The starting design was a 78-residue minibinder directed at a putative ABC transporter ATP-binding protein from the Terrabacteria group.

Target sequence: MQFSYPGADSPVLTGINFEMRPGQTTAVVGSTGSGKTTLVSLIPRLFDVTGGRVLVDGVDVRDIDPDVLWSRVGLVPQKPYLFSGTIASNLRYGRPDATDEQIWQALDTAQASDFVEEMDSTIDAPIAQGGTNVSGGQRQRLSIARALVKRPEIYVFDDAFSALDVATDARLRAALAGQTKDAAVLIVAQRVSTVRQADQIIVLDEGTIVGVGTHTELLDSCQTYREIVESQLSIEEAA

Starting binder sequence: MRFEVDELGPREQRIRELEEALRALREALASGKNKFFWLVFTAQDEEGPVYLELAFYGKHQLEVAIEEIEKMIAEARQ

This is the structural model for those sequences.
């Protein structure tokens, strides 16, 4: 595939070709300006490709009814927006007929049931506009739960775990693995530690794929990947 | 359709951007036609934009989005 922003003289992405399969976790890494945010935006059609195609279940996303495409895709952004209302009304945004049982199952998987149970009104507890009355980690977990209630075929996690403590992150990733085993999972991250367990890592540089493989394969075969890893170690040591 | 709101932009510009989105959503609700709508909040000093899905599934999503945008406009006018 290829993509250019409207009016641009040159493409942001060129020669991009990869597959995501059910039960597979694919990760995308790259430096700022590598095109990873742009790549993520093509799956839910915030933008459309300017050359080639994006296929979901073998069908070009431009030929899929918007309702159907969106039912198949769950986007979990780094900075999720929660609507004013309740926990329950937020989780029902993409599936208005979800039962209370389905809501609690999603909260359990997202590691949010503990703090929700402690709230006076549980799933009917109020959410202020933008989710300003809950912590960043609580917003991330509620956004993950909202995607789980939707039950998409494709999950896109855009640096969605960054505000969680270590223990909660570990429980959440373990629970997600069980609940997403039949789905294709895309993780876009800046940090190597987030992606090192992926079945497939895509290394982007200046809008092209420069490496494909597991963490250990890429350390051996991909200079761009080694530089990303080394720069993150250097930053940590300088702190 | 995408509607962009610069969170750090002038108050009057933010209100106009939200009002444009609100008008489009109300038209979609009245017509009963499903369309892609995105509201994108651009934030200074942030790691990326905040996305708000406005409407894909018809009446429910449109009603939730309309109510939220009305609250945003009311708050911005304070």
């Amino acid at each position: 595939m290829q993509f250019s922003y409207p009016g641009a003289d040159s493409p942001v992405l060129t020669g991009i070709n990869f597959e995501m399969r059910p039960g597979q976790t694919t990760a995308v890494v790259g430096s700022t300006g590598s095109g990873k945010t742009t790549l993520v935006s093509l799956i839910p059609r915030l933008f459309d490709v300017t050359g080639g195609r994006v296929l979901v279940d073998g069908v070009d996303v431009r030929d899929i009814d918007p309702d159907v495409l969106w039912s198949r895709v769950g986007l979990v952004p780094q900075k999720p927006y929660l609507f004013s209302g309740t926990i329950a009304s937020n989780l029902r945004y993409g599936r208005p007929d979800a039962t209370d049982e389905q809501i609690w199952q999603a909260l359990d998987t997202a590691q949010a049931s503990d703090f929700v149970e402690e709230m006076d009104s549980t799933i009917d507890a109020p959410i202020a506009q933008g989710g300003t009355n809950v912590s960043g980690g609580q917003r991330q977990r509620l956004s993950i739960a909202r995607a789980l209630v939707k039950r998409p075929e494709i999950y896109v996690f855009d640096d969605a775990f960054s505000a969680l403590d270590v223990a909660t992150d570990a429980r959440l990733r373990a629970a997600l693995a069980g609940q997403t085993k039949d789905a294709a999972v895309l993780i876009v991250a800046q940090r190597v530690s987030t992606v090192r367990q992926a079945d497939q890592i895509i290394v982007l540089d200046e809008g092209t794929i420069v490496g494909v493989g597991t963490h250990t394969e890429l350390l051996d075969s991909c200079q761009t990947y080694r530089e990303i890893v080394e720069s993150q170690l250097s930053i940590e040591e300088a702190a | 359709m995408r509607f962009e709101v610069d969170e750090l932009g002038p108050r009057e510009q933010r209100i106009r951007e939200l009002e444009e989105a609100l008008r489009a959503l109300r038209e979609a609700l009245a017509s009963g036609k499903n369309k892609f709508f995105w509201l994108v909040f651009t934030a200074q000093d942030e790691e990326g934009p905040v996305y708000l899905e406005l409407a894909f599934y018809g009446k429910h999503q449109l009603e939730v989005a309309i109510e939220e945008i009305e609250k945003m406009i009311a708050e911005a006018r304070q």

All structures and binding outcomes described here came from computation, and none was measured.

The binder met the target with its second and third strands, its second helix and nearby loops. Binder F41, L52 and M72 gathered around target Y81, while binder E68 hydrogen-bonded to target Y81 and S84. Along the helix, binder H60, Q61 and V64 covered target P96, Y93 and F83. Binder F36, F56 and Y57 lay against target W70, and binder W38 against target L46.

## Candidate 1: position 72

Substituting M to Q at position 72 rendered the binder less sticky toward the target in the prediction. The methionine, in the second helix, had rested against target Y81. Glutamine has a similar reach but ends in a polar amide, which may have been a poorer partner for the ring. The variant could not be placed reliably, so its contacts were unknown. The starting design remained the running best.

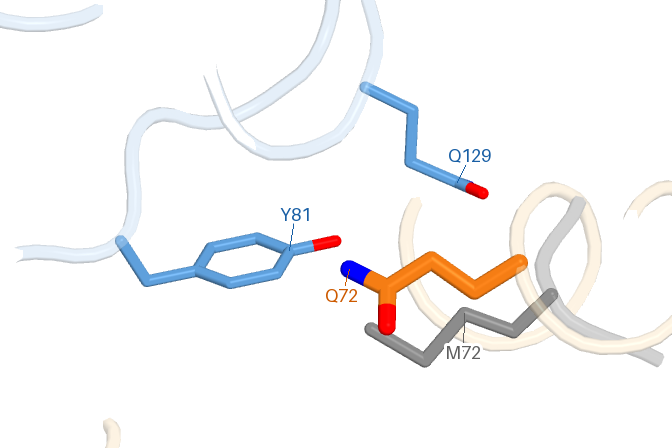
M to Q at position 72 is laid onto the earlier pose, with the old side chain gray, the new one orange and target Y81 and Q129 blue. In every panel, a dashed line is a polar contact in that particular model; the text counts only contacts that most of the models share.

## Candidate 2: position 60

The change of H to E at position 60 was predicted to hurt binding severely. This histidine of the second helix had leaned on target P96, and the variant gave no dependable binding arrangement. A flat ring can lie against proline, whereas a carboxylate is costly to withdraw from water, which may explain the loss. The substitution was dropped.

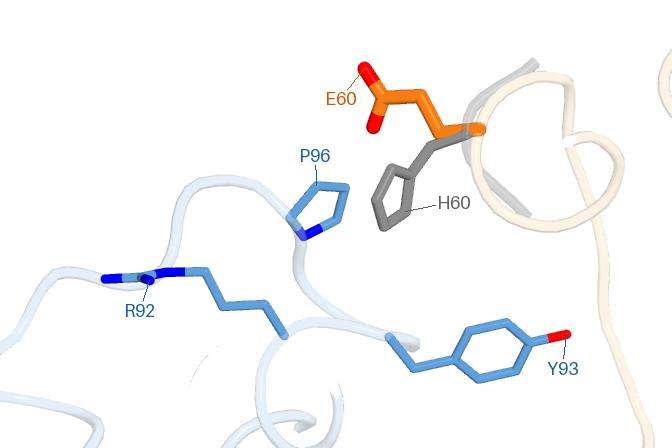
H to E at position 60 is overlaid on the earlier pose beside target R92, Y93 and P96.

## Candidate 3: position 43

The binder was modified by A to M at position 43, and its predicted affinity rose. Alanine, on the second strand, had made no consistent contact. Methionine reached target Y81, Q129 and T132, and binder L52 also gained contact with target K79. The longer, flexible side chain probably filled space that a methyl group had left open. This candidate became the running best.

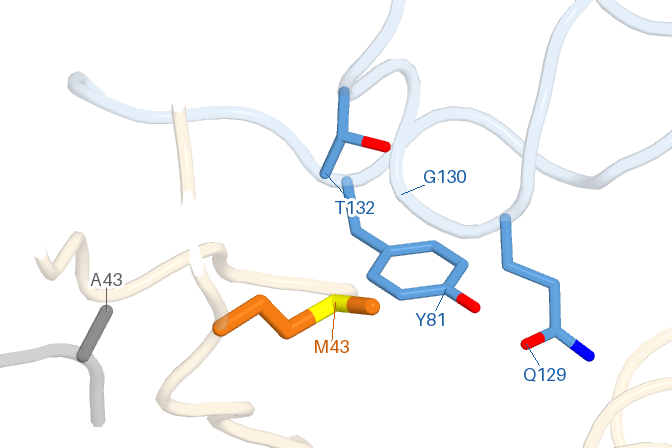
A to M at position 43 is shown with target Y81, Q129, G130 and T132, the old binder laid onto the new pose.

## Candidate 4: position 38

For W to L at position 38, the computed verdict was a loss. Tryptophan had extended from the second strand to target S41, L46 and L75. Leucine held no lasting contact, and binder E53 also parted from target P77. In this setting, the smaller side chain apparently fell short of the surface. The running best kept its tryptophan.

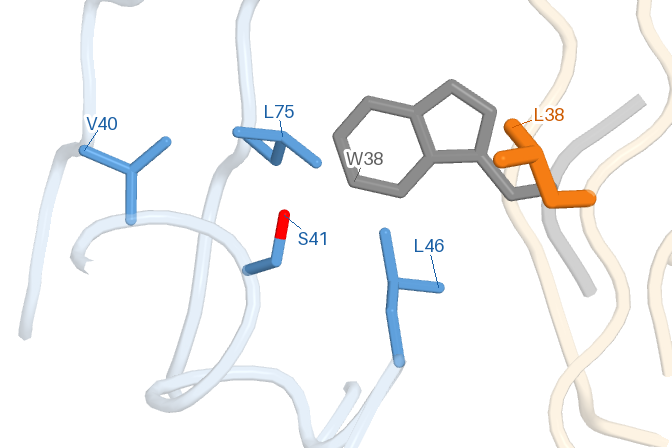
W to L at position 38 appears with target V40, S41, L46 and L75.

## Candidate 5: positions 35, 55 and 56

Taken together, K to I at position 35, A to P at position 55 and F to V at position 56 had a prediction easily summed up: far better. On the third strand, alanine had only grazed target L75. Proline settled against target L75 and P77, and its backbone hydrogen-bonded to target Y93. Binder V56 had less contact with target Y93 than the phenylalanine had, while binder I35 brushed target W70 from a loop site that had been unengaged.

Elsewhere, binder N34 traded its hydrogen bond to target D67 for contact with target W70, and binder W38 and L52 left target S41 and R139, respectively. The compact proline ring may have improved the strand's fit, but no substitution was tested alone. All three entered the new running best.

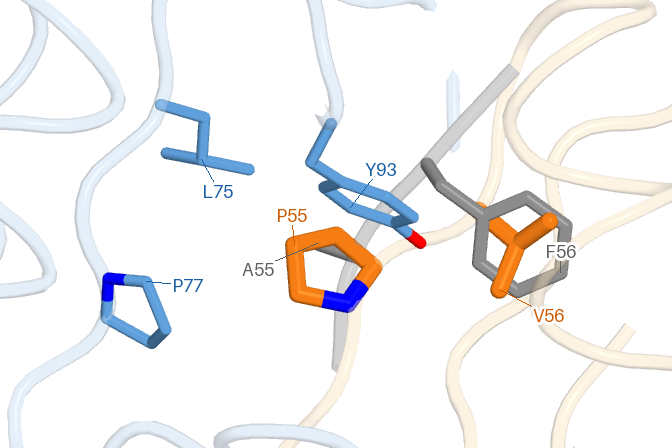
A to P at position 55 and F to V at position 56 are shown with target L75, P77 and Y93.

## Candidate 6: position 38

Applied to the new running best, W to L at position 38 made the modelled binder stickier toward the target. Here the tryptophan had lain against target L75 and P77, whereas leucine engaged target L46. Binder Y57 gained contact with target K150, and binder Q61 formed a hydrogen bond to the backbone of target Y93.

The same substitution had fared worse in candidate 4. With binder P55 now also covering target L75 and P77, the bulky indole may have become dispensable, and a smaller residue may have let its neighbours settle. The value of a side chain thus depended on its surroundings. This candidate became the running best.

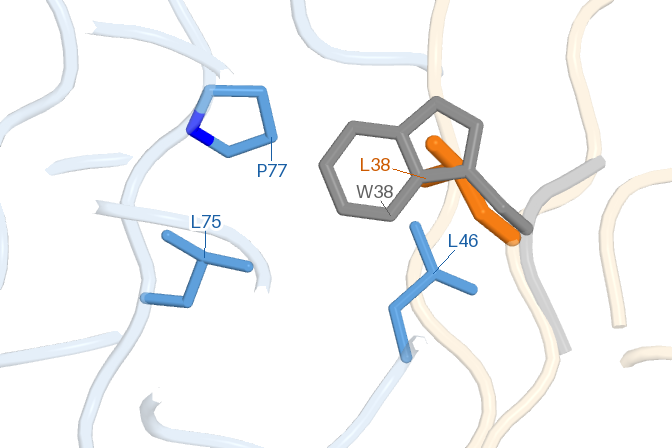
W to L at position 38 is shown beside target L46, L75 and P77.

## Candidate 7: positions 36, 57 and 60

Combining F to Y at position 36, Y to F at position 57 and H to P at position 60 hurt predicted binding greatly. Binder Y36 retained target P44, L46 and W70. Binder F57 kept target W70 but exchanged target K150 for P44 and L75. Binder P60 lost the histidine's hold on target Y93 and P96, and proline can also disturb a helix. That loss was a plausible cause, given candidate 2, although the effects could not be separated. None of the substitutions was kept.

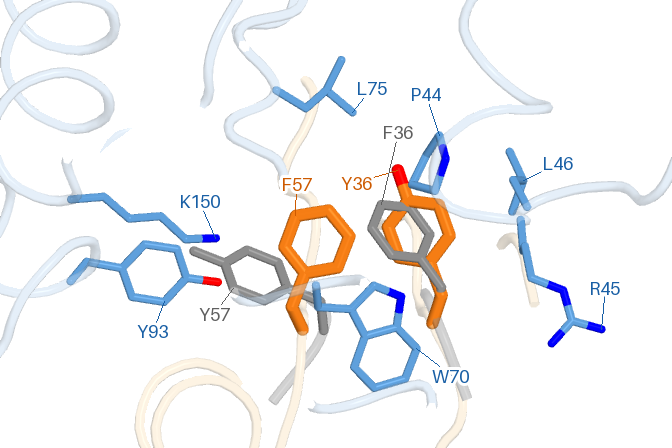
F to Y at position 36 and Y to F at position 57 appear with target residues including P44, L46, W70, L75 and K150.

## Candidate 8: position 68

When the binder was altered by E to V at position 68, its computed affinity fell sharply. From the second helix, glutamate had hydrogen-bonded to target Y81 and to both the side chain and backbone of target S84, while lying against target F83. Valine kept only the F83 contact, and its short, nonpolar side chain could not replace those bonds, which probably accounted for the fall. Binder Y57 and M72 also lost target K150 and Y81, respectively. A new hydrogen bond from binder H60 to the backbone of target R92 did not compensate, and the glutamate stayed.

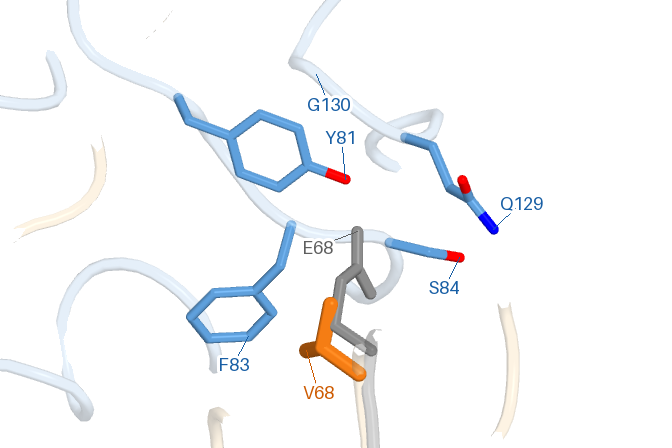
E to V at position 68 is shown with target Y81, F83, S84, Q129 and G130.

## Candidate 9: position 8

The predicted verdict on L to I at position 8 was a loss. Neither residue made sustained contact with the target from this loop, so the contacts did not explain the result. The running best was unchanged.

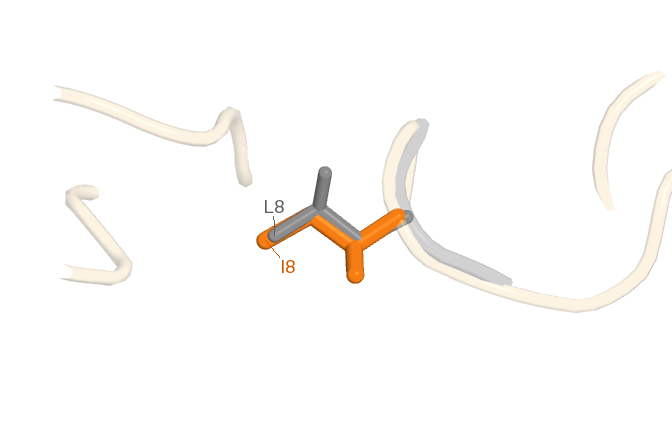
L to I at position 8 is shown with no target residue near enough to be drawn.

## Candidate 10: positions 34, 36 and 55

In brief, N to W at position 34, F to Q at position 36 and P to V at position 55 were together predicted to be far worse. Binder W34 kept target P66 but lost W70. Binder Q36 met target R45 and L46, giving up P44 and W70. Binder V55 touched target L46 and L75, without proline's contact with target P77 or its backbone bond to target Y93.

Binder L38, L54 and Y57 also lost contacts, despite gains by binder M43, D45 and L52 around target T132 and R139. Reduced cover of target W70 and a shifted third strand could both have contributed. The set was discarded.

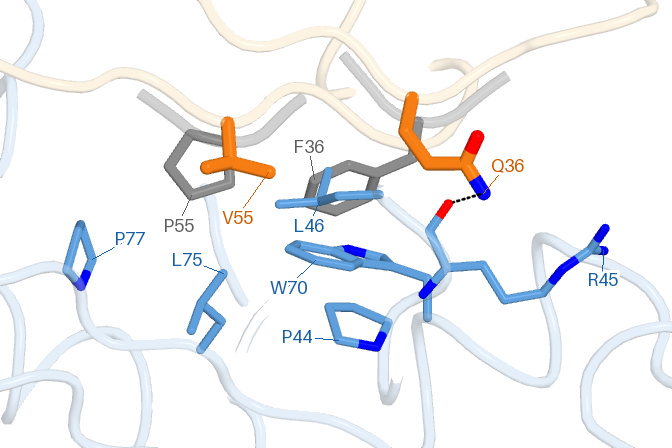
F to Q at position 36 and P to V at position 55 appear with target P44, R45, L46, W70, L75 and P77.

## Candidate 11: position 52

Substituting L to S at position 52 left the modelled binder less sticky toward the target. Leucine, on the third strand, had spanned target K79, P80, Y81 and G130, whereas serine reached only Y81. The small polar side chain probably left this patch underfilled. Leucine was retained.

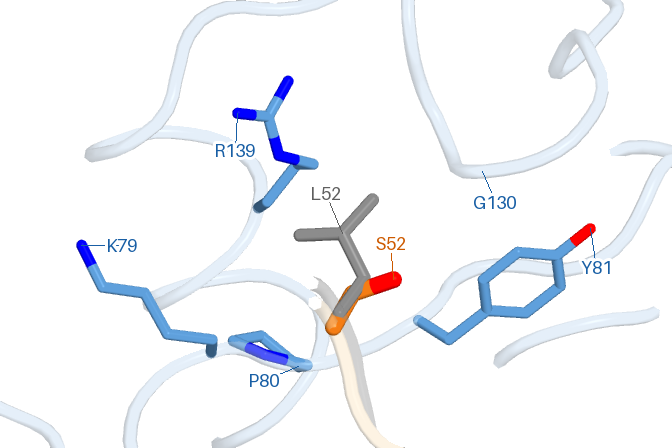
L to S at position 52 is shown among target K79, P80, Y81, G130 and R139.

## Candidate 12: position 64

The change of V to R at position 64 did great harm to predicted binding. Both side chains met target F83 and Y93 from the second helix. Binder L54 gained target F83, while binder Y57 lost target K150. These modest shifts hardly explained so large an effect, but a long, charged residue may have been difficult to accommodate where compact valine had fitted against the rings. The running best kept valine.

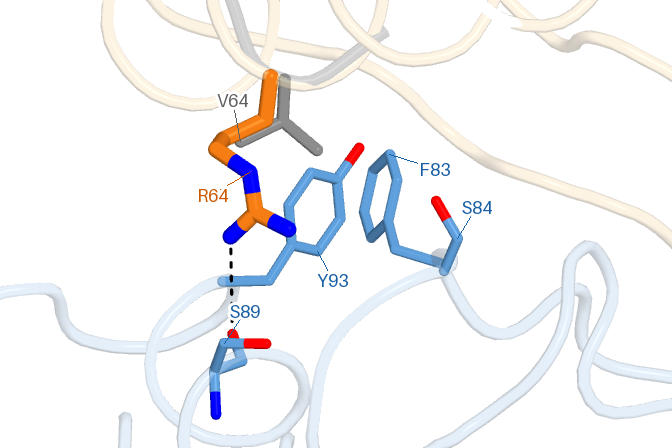
V to R at position 64 appears with target F83, S84, S89 and Y93.

## Candidate 13: positions 34, 61 and 75

The binder was modified through N to H at position 34, Q to L at position 61 and E to D at position 75, and its expected affinity fell. Binder H34 kept target P66 and W70 and added a hydrogen bond to target D67. In the second helix, binder L61 lay against target F83 and Y93 but lacked glutamine's bond to the Y93 backbone. The shorter binder D75 only skimmed target Q129, to which glutamate had hydrogen-bonded.

Contacts grew around target T132 and R139, but binder L54 left target Y93, binder P55 lost its bond to that residue, and binder Y57 left target K150. The lost interactions may have outweighed the new ones, though no single substitution could be blamed. None was carried forward.

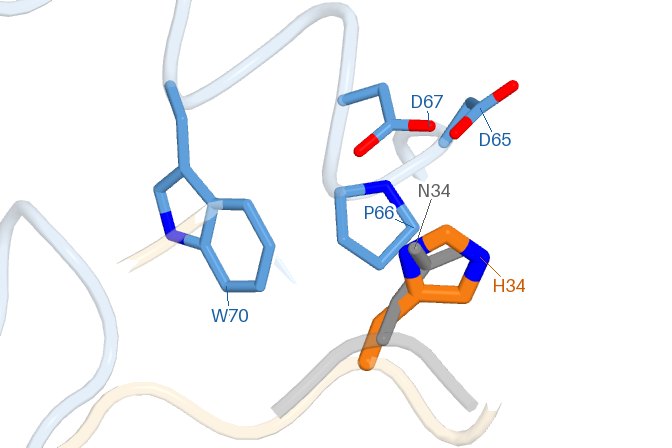
N to H at position 34 is shown beside target D65, P66, D67 and W70.

## Candidate 14: position 41

For F to E at position 41, the computed verdict was a large loss. Phenylalanine, on the second strand, had rested against target Y81, and no trustworthy placement emerged for the variant. Replacing an aromatic ring with a charge probably disrupted the nonpolar cluster around that tyrosine. The running best stood.

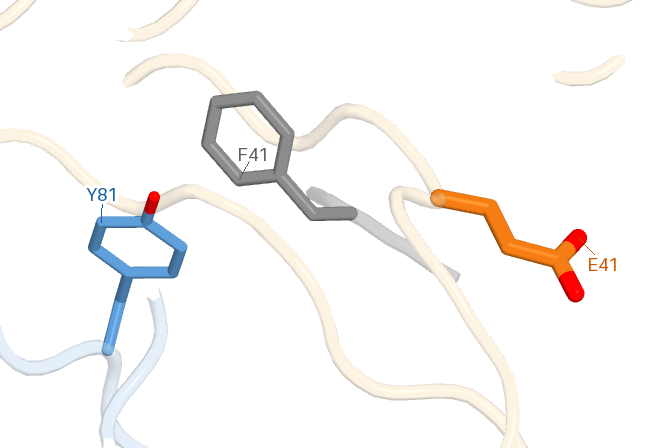
F to E at position 41 is shown with target Y81.

## Candidate 15: position 45

In a word, the prediction for D to W at position 45 was worse. This loop aspartate had formed a salt bridge with target R139. Tryptophan spread over target G131, T132 and R139, but the broader contact apparently did not repay the lost charge pairing. Aspartate was kept.

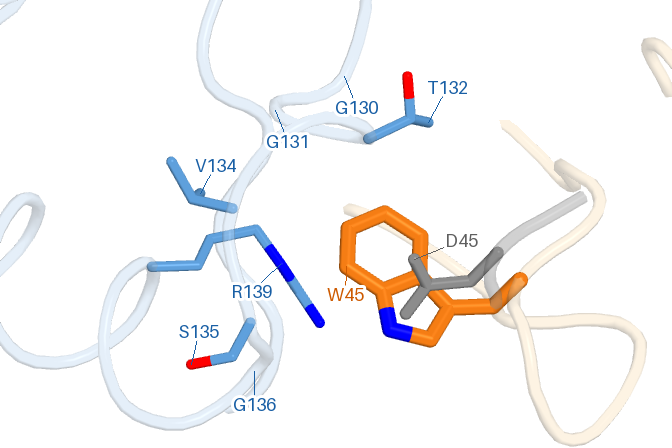
D to W at position 45 appears with target residues including G131, T132 and R139.

## Candidate 16: position 51

Substituting Y to W at position 51 left the binder about as sticky toward the target as before, according to the prediction. Either ring made only glancing contact with target K79 from the third strand, suggesting a peripheral site where extra bulk offered little. The running best kept tyrosine.

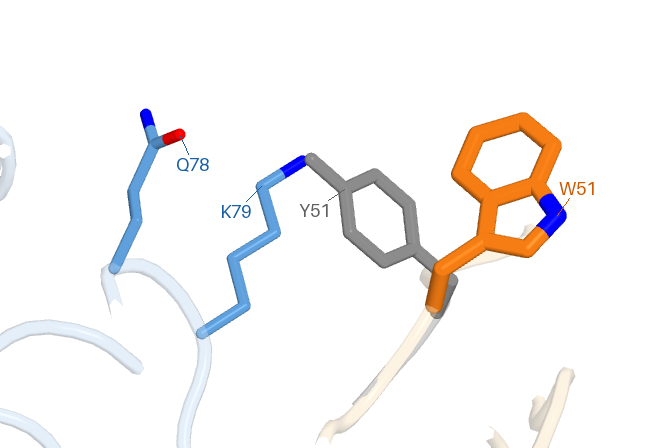
Y to W at position 51 is shown beside target Q78 and K79.

## The final design and the target's preferences

Candidate 6 was the best overall, with a confidently modelled interface and far better predicted binding than the start. It carried K to I at position 35, W to L at position 38, A to M at position 43, A to P at position 55 and F to V at position 56.

Final binder sequence: MRFEVDELGPREQRIRELEEALRALREALASGKNIFFLLVFTMQDEEGPVYLELPVYGKHQLEVAIEEIEKMIAEARQ

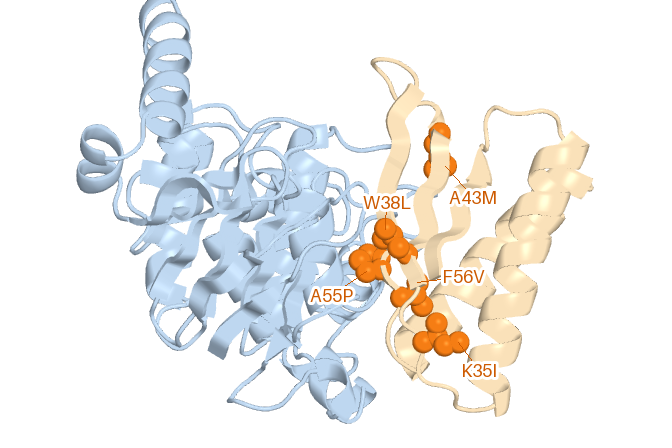
The whole final complex is shown with the target pale blue, the binder pale orange and the side chains that differ from the start as orange spheres.

The predictions favored a nonpolar enclosure for target Y81, built from an aromatic ring at binder position 41, leucine at 52 and methionines at 43 and 72. Beside it, the backbone of binder E53 hydrogen-bonded to that of target K79 and Y81. Acidic residues were favored where they had specific partners: binder E68 with target Y81 and S84, and binder D45 with target R139.

Across target F83, Y93 and P96, the preferred helix offered compact valine at binder position 64 and histidine at 60. Binder P55 against target L75 and P77, and aromatic binder F36 and Y57 against target W70, also belonged to the favored arrangement, although they were varied only in combinations. Leucine at binder position 38 was preferred only once positions 35, 55 and 56 had changed.

The predictions argued against glutamate at binder position 41 or 60, arginine at 64, polar replacements at 52 or 72, and hydrophobic residues that sacrificed the polar partnerships at 45 and 68.